Substitutions in a minibinder against YgiN

The target is quinol monooxygenase YgiN from Weissella soli.

Target sequence: MSSIMYLIETTVKEENKAAALELIDRLVESTKKEAGAVDYHWSINGDKINIIEHYADNVATKLHLDGFAVNFGEDFSNLFDVHSCTVYGDPNAEVKEILDGFGAVYMTTVNGFVNSK

Starting binder, 93 residues: GDEEFRALDRNLLFQLILIKRYERGEISVEELKERMRRYFRRFVKRMDDDDAEELREEFEEIMDEFEENPDGVDYFKERLKELFRDFIERVSQ

Every structure and binding change here is a computational prediction, not an experimental observation.

1. In the binder's first helix, Leu16 rests on target Ser77, while Arg24 salt-bridges target Asp81, packs against His83 and hydrogen-bonds to the Val82 backbone. Could p.Leu16Pro/p.Arg24Glu cost the binder some of its grip? Yes, the predicted grip loosens, and no reliable pose emerges. Proline may distort the helix and glutamate may repel Asp81, but their effects cannot be separated.

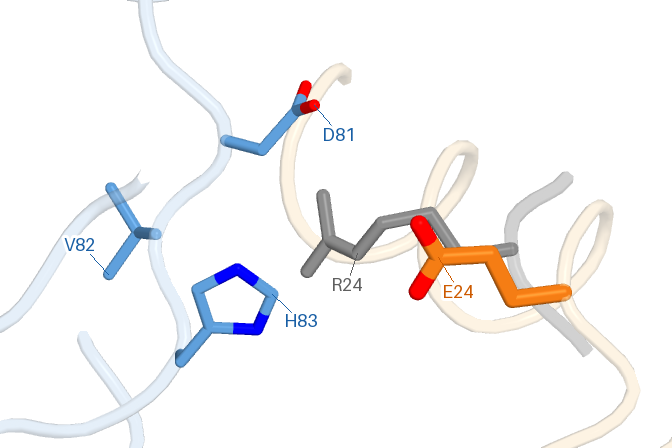
p.Arg24Glu overlaid on the earlier pose near target Asp81, Val82 and His83, with the old side chain gray, the new one orange and target residues blue. The close-ups each come from a single predicted structure, whose polar contacts are dashed; the discussion ignores those that don't recur across predictions.

2. Binder Arg21, in the same helix, just grazes target Val82. Would p.Arg21Gln be a step backward? No, the prediction is more like standing still, so the starting design remains the baseline. Glutamine also grazes Val82, against which binder Ile17 now packs. The charge at position 21 seems dispensable.

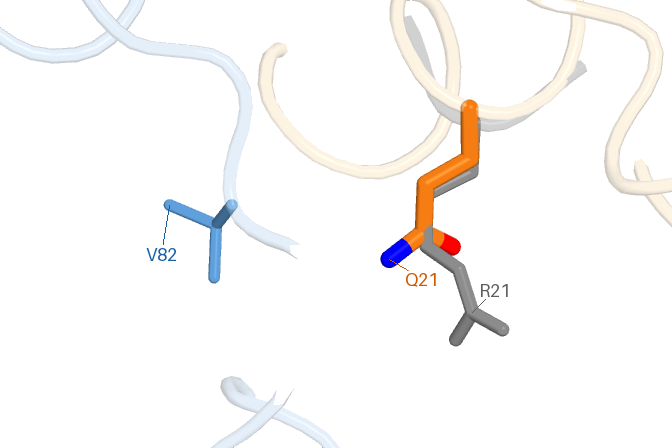
p.Arg21Gln beside target Val82.

3. Binder Arg24 reaches the target strand running from Asp81 to His83. Should p.Arg24Ala leave binding intact, or change it? It changes predicted binding for the worse, leaving the pose uncertain. Alanine brings no repelling charge, so losing arginine's reach, salt bridge and hydrogen bonding is probably harmful in itself.

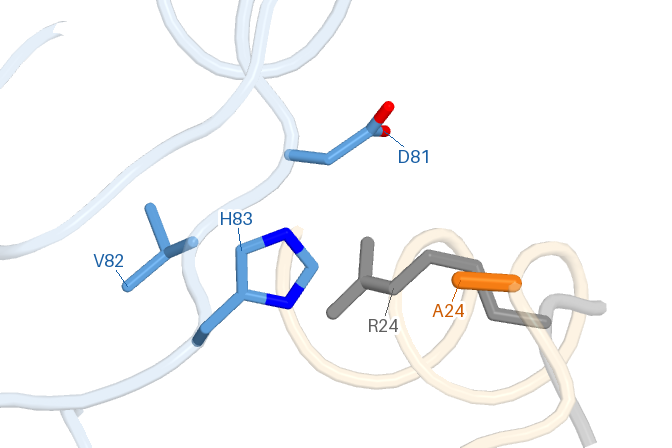
p.Arg24Ala with target Asp81, Val82 and His83.

4. Binder Lys20, in helix 1, salt-bridges target Asp81 and hydrogen-bonds to the backbone of Ser77, Asn78 and Phe80. Binder Arg46, in a loop, pairs with target Glu97. How would p.Lys20Ala/p.Arg46Ala change engagement with the target? It weakens modelled engagement, and the binder cannot be placed confidently. Alanine can replace neither charge pairing, though either loss could be responsible.

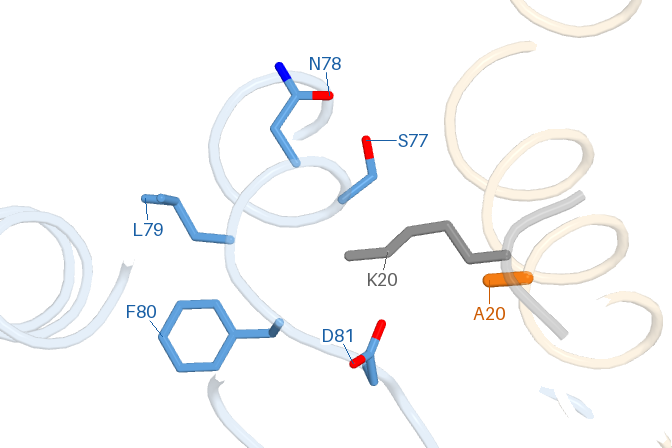
p.Lys20Ala with target residues Ser77 through Asp81.

5. Binder Lys20 meets target Asp81 and the backbone where a target helix ends. Does p.Lys20Glu weaken binding? Yes, according to the prediction, which yields no dependable pose. A helix end exposes carbonyl oxygens that welcome a positive hydrogen-bond donor, so glutamate is probably unsuited to both them and Asp81.

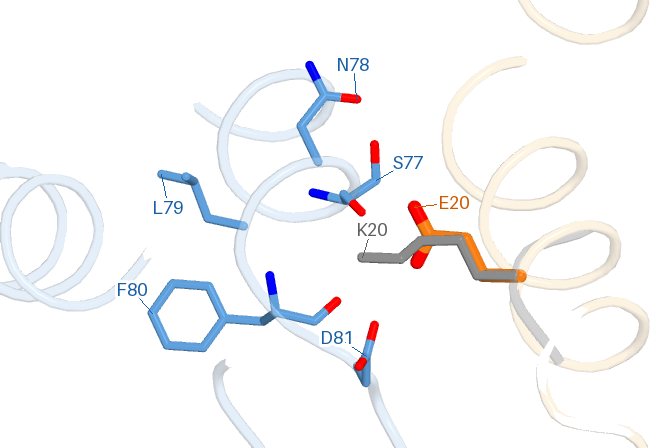
p.Lys20Glu overlaid on the earlier pose near target Ser77 through Asp81.

6. Binder Ile17, in helix 1, packs against target Phe102. Could p.Ile17Ser cost some grip? Yes, the computed grip loosens and the pose becomes doubtful. Small, polar serine probably leaves the aromatic ring without a hydrophobic partner.

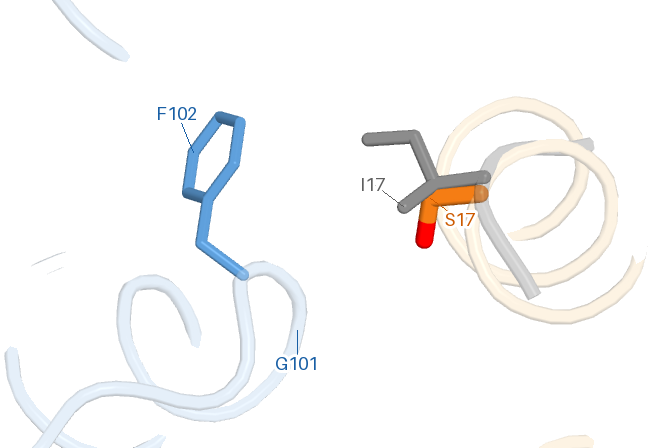
p.Ile17Ser overlaid on the earlier pose near target Gly101 and Phe102.

7. Binder Lys81, in helix 4, lies against target Glu74 and forms a salt bridge with it. Would p.Lys81Leu be a step backward? Yes, predicted binding worsens, with no trustworthy placement. This polar patch probably prefers a long hydrogen-bond donor to a hydrocarbon side chain.

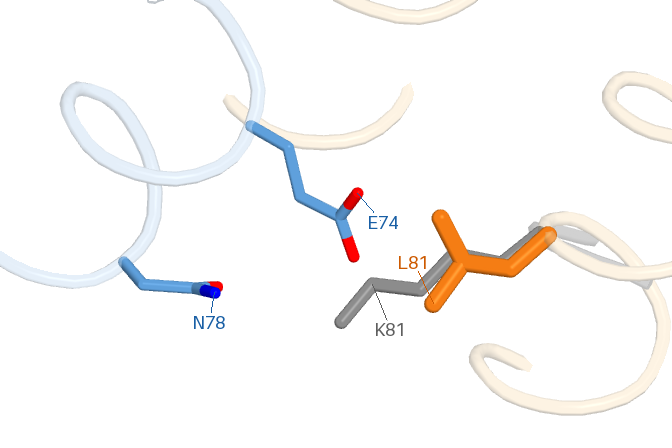
p.Lys81Leu with target Glu74 and Asn78.

8. Binder Arg42, in helix 2, leans on target Glu97 without a salt bridge. Should p.Arg42Ile leave binding intact, or change it? Predicted binding stays about intact, and the substitution is not kept. Isoleucine leans on Glu97 too, suggesting that this contact needs no charge.

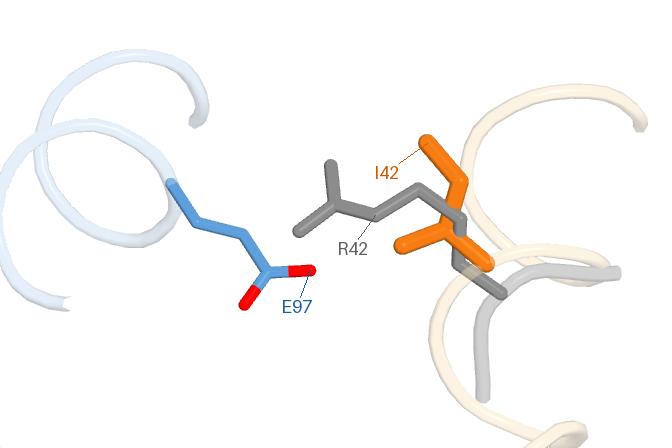
p.Arg42Ile beside target Glu97.

9. In helix 1, binder Arg10 salt-bridges target Asp66 and touches Ala69 and Ile98, close to positively charged Lys62. Binder Leu13 covers target Phe68, Ala69 and Gly73, and binder Phe14 covers Ile98, Gly101 and Phe102. How would p.Arg10Lys/p.Leu13Ser/p.Phe14Asn change engagement? It weakens predicted engagement, and no convincing pose remains. Lost hydrophobic packing is a plausible cause, although no substitution is isolated.

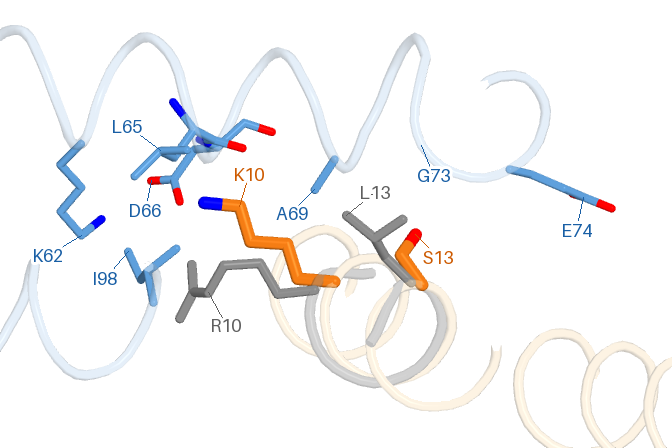
p.Arg10Lys and p.Leu13Ser overlaid on the earlier pose, with target residues including Asp66, Ala69, Gly73 and Ile98.

10. Binder Tyr39, in helix 2, hydrogen-bonds to the backbone of target Asp100, while binder Asp51, in helix 3, has no lasting target contact. Does p.Tyr39Arg/p.Asp51Phe weaken binding? No, it strengthens predicted binding, and the pair enters the baseline. Arg39 only brushes target Glu97, Asp100 and Gly101, Phe51 stays off the interface, and binder Phe5 gains contact with target Val70. A positive charge may suit the acidic neighborhood, but the contacts do not clearly explain the gain.

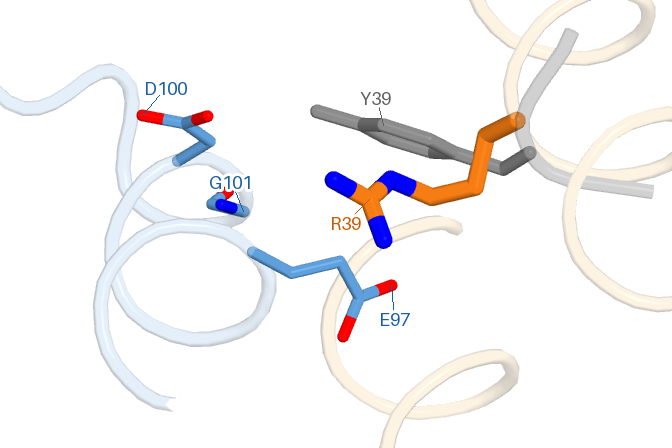
p.Tyr39Arg with target Glu97, Asp100 and Gly101.

11. In this baseline, binder Arg10 pairs with target Asp66 and touches Ile98, still near Lys62. Could p.Arg10Tyr cost some grip? No, the modelled grip tightens, and tyrosine is carried forward. It packs against target Leu65, Asp66, Ala69 and Ile98, and hydrogen-bonds to the Asp66 side chain and the backbone of Leu65 and Asp66. Broader packing and relief from Lys62's like charge apparently outweigh the lost salt bridges, including binder Glu3's with Lys62.

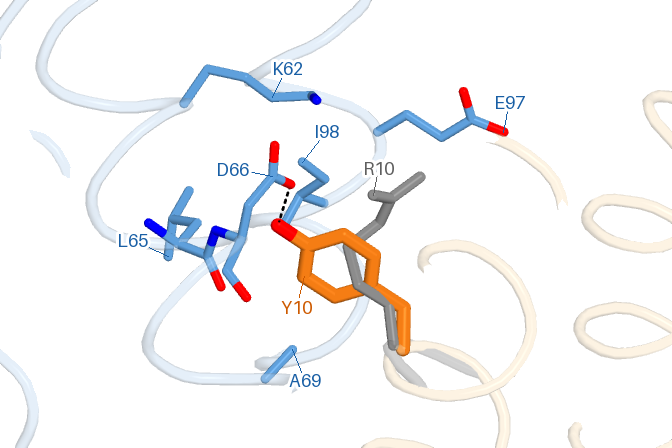
p.Arg10Tyr with target Lys62, Leu65, Asp66, Ala69, Glu97 and Ile98.

12. Binder Tyr10 now sits between target Leu65, Asp66, Ala69 and Ile98. Would p.Tyr10Lys be a step backward? Yes, computed binding worsens. Lysine restores the Asp66 salt bridge and touches Ala69 and Ile98, but it loses Leu65 and puts a positive charge near Lys62 again. Binder Arg46 also parts from target Glu97. The site seems to prefer a neutral ring with a polar tip.

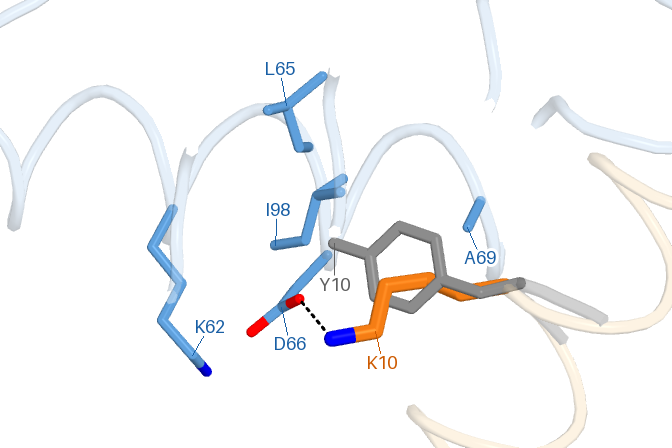
p.Tyr10Lys with target Lys62, Leu65, Asp66, Ala69 and Ile98.

13. Binder Asp9, in helix 1, lies against target Ala69 and Val70. Should p.Asp9Ala leave binding intact, or change it? It changes predicted binding greatly for the better and joins the baseline. Alanine keeps both neighbors, and binder Leu12 now reaches target Glu74. A methyl group probably spares the cost of burying a charge against a nonpolar surface, and it also favors a helix.

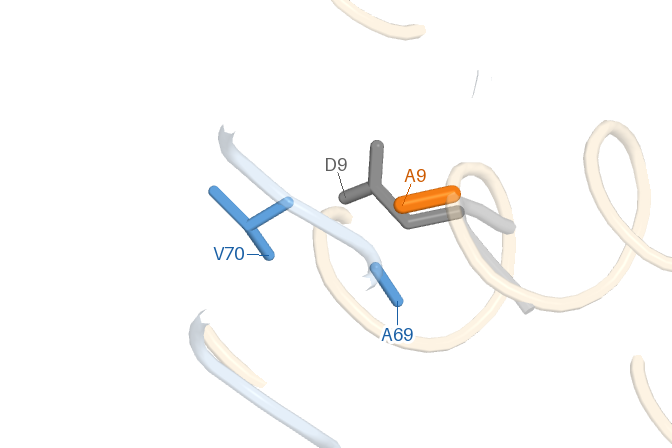
p.Asp9Ala with target Ala69 and Val70.

14. Binder Arg6, in helix 1, salt-bridges target Asp66. In helix 4, binder Lys81 now touches target Glu74 and hydrogen-bonds to Asn78, while Ile88 makes no stable target contact. How would p.Arg6Val/p.Lys81Arg/p.Ile88Met change engagement? It strengthens predicted engagement, and all three are kept. Val6 packs on target Asp66 and Val70, Arg81 retains the Asn78 bond, and Met88 stays clear of the target. Binder Arg39 gains a hydrogen bond to the target Asp100 backbone. Added nonpolar packing may help, but the credit cannot be divided.

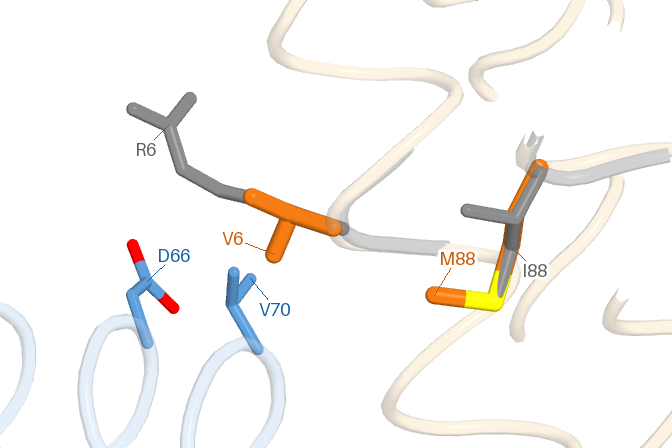
p.Arg6Val and p.Ile88Met, with target Asp66 and Val70.

15. Binder Ala9 touches target Ala69 and Val70, and binder Leu13 rests on Phe68 and Gly73. Does p.Ala9Val/p.Leu13Ile weaken binding? Yes, in the model it does. Val9 loses Val70, Ile13 trades Phe68 for Ala69, and binder Val6 and Leu12 lose their packing on the target. Branching close to the backbone may spoil the snug fit between helices, at either position or both.

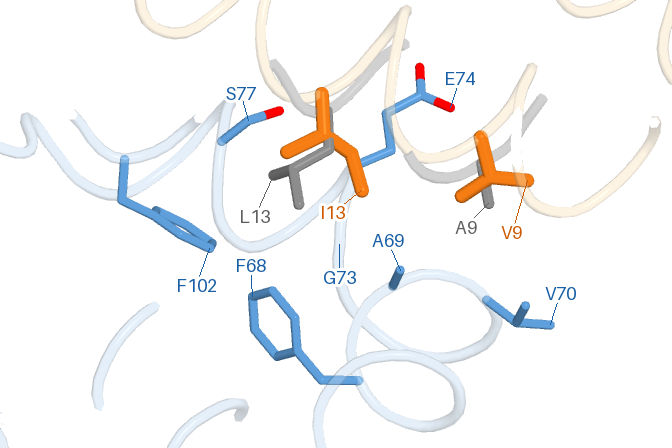
p.Ala9Val and p.Leu13Ile, with target residues including Phe68, Ala69, Val70 and Gly73.

16. Binder Lys20 holds target Asp81 and the nearby backbone, while binder Arg85, in helix 4, salt-bridges target Glu74. Could p.Lys20His/p.Arg85Phe cost some grip? Yes, the predicted grip loosens. His20 keeps only the Ser77 backbone bond, and Phe85 merely rests on Glu74. The lost charge pairings are a likely cause, with each one's share unknown.

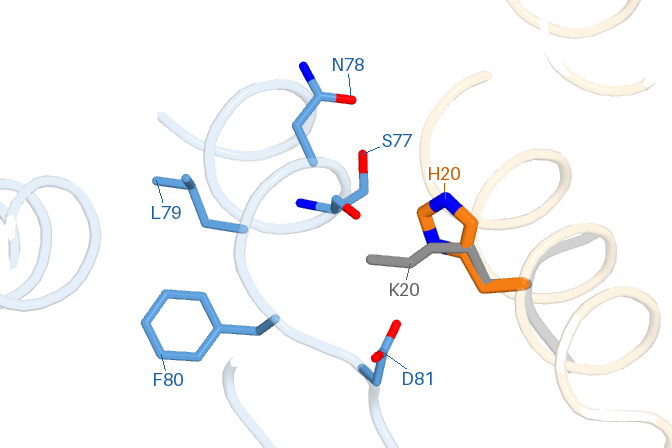
p.Lys20His with target residues Ser77 through Asp81.

17. Binder Tyr10 packs and hydrogen-bonds at target Leu65 and Asp66, and also touches Ala69 and Ile98. Would p.Tyr10Asp be a step backward? Yes, modelled binding worsens. Aspartate scarcely reaches Ala69 and Ile98, and binder Arg39 lets go of target Asp100 and Gly101. The side chain is probably too short to fill the site, and its charge may be unwelcome near Asp66.

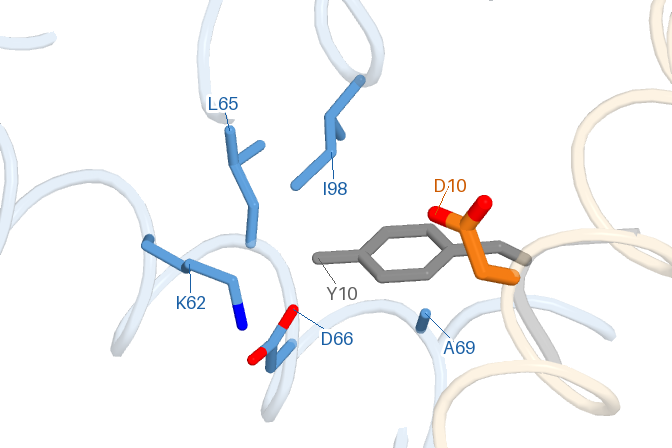
p.Tyr10Asp with target Lys62, Leu65, Asp66, Ala69 and Ile98.

18. Binder Arg38 in helix 2, Asp48 in a loop and Ser92 in helix 4 all lack persistent target contacts. Should p.Arg38Lys/p.Asp48Glu/p.Ser92Ala leave binding intact, or change it? Predicted binding is essentially intact, and the baseline stands. These mild replacements also stay off the interface. Binder Arg39 loses its bond to the target Asp100 backbone, apparently at little cost.

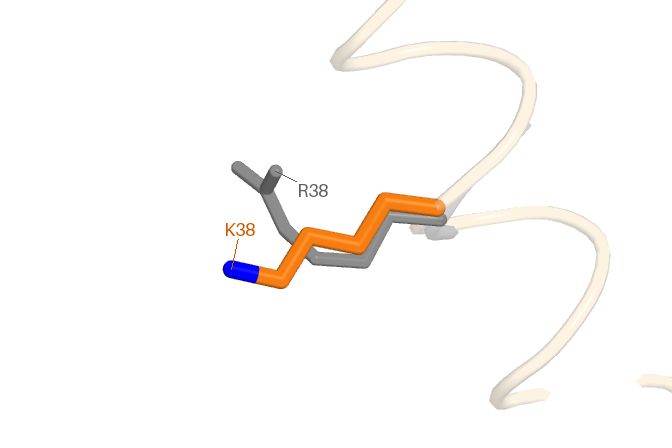
p.Arg38Lys, with no target residue near enough to draw.

19. Binder Phe14 nestles against target Ile98, Gly101 and Phe102. How would p.Phe14Tyr change engagement? It weakens predicted engagement, so phenylalanine stays. Tyrosine keeps Gly101 and Phe102 but trades packing on Ile98 for a hydrogen bond to its backbone, while binder Leu12 and Arg39 lose contacts. Accommodating the hydroxyl may disturb a close hydrophobic fit.

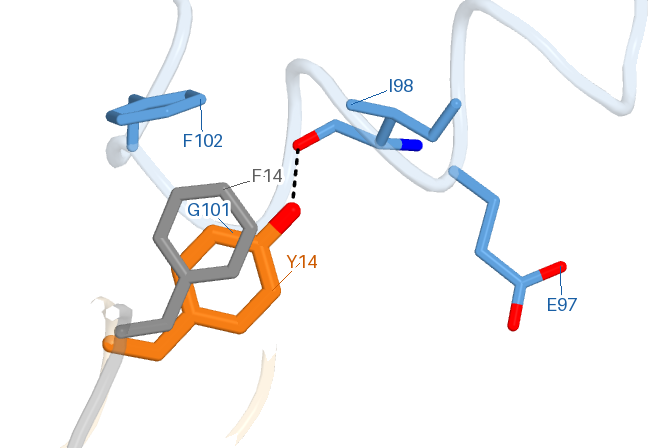
p.Phe14Tyr with target Glu97, Ile98, Gly101 and Phe102.

The best design overall is the baseline from step 14, carrying p.Arg6Val/p.Asp9Ala/p.Arg10Tyr/p.Tyr39Arg/p.Asp51Phe/p.Lys81Arg/p.Ile88Met. It is predicted to bind far better than the starting design, with a confidently modelled interface.

Final sequence: GDEEFVALAYNLLFQLILIKRYERGEISVEELKERMRRRFRRFVKRMDDDFAEELREEFEEIMDEFEENPDGVDYFKERLRELFRDFMERVSQ

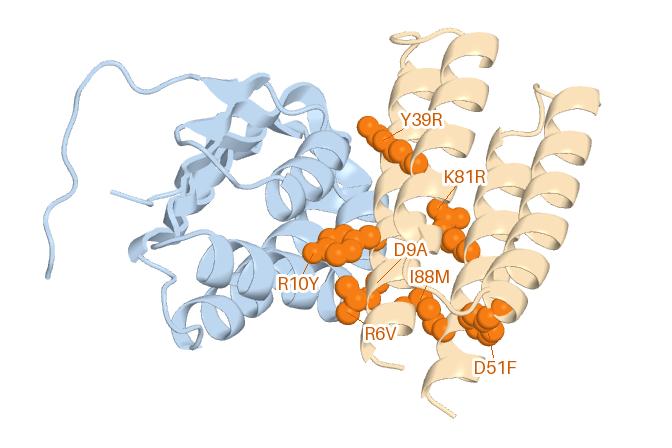
The final complex, with the target pale blue, the binder pale orange and side chains that differ from the start as orange spheres.

The predictions favor a binder whose first helix carries most of the interface. They favor small, nonpolar alanine at position 9 against target Ala69 and Val70, and tyrosine at 10 for packing and hydrogen bonding around target Leu65 and Asp66. Binder Leu13, Phe14 and Ile17 supply the hydrophobic surface for target Phe68, Ile98 and Phe102, with Val6 a plausible addition beside target Val70.

At the edges, the predictions favor long, positive side chains: binder Lys20 and Arg24 at target Asp81 and its neighboring backbone, and lysine or arginine at binder position 81 near target Glu74 and Asn78. Binder Arg39, Arg46 and Arg85 fit this pattern, though none is tested alone, while positions 21 and 42 appear tolerant. The predictions argue against aspartate at 9, charge at 10, a hydroxyl on the ring at 14, a small polar residue at 17, and loss of the positive charge at 20, 24 or 81. Proline within the first helix and the Val9 and Ile13 combination also look best avoided.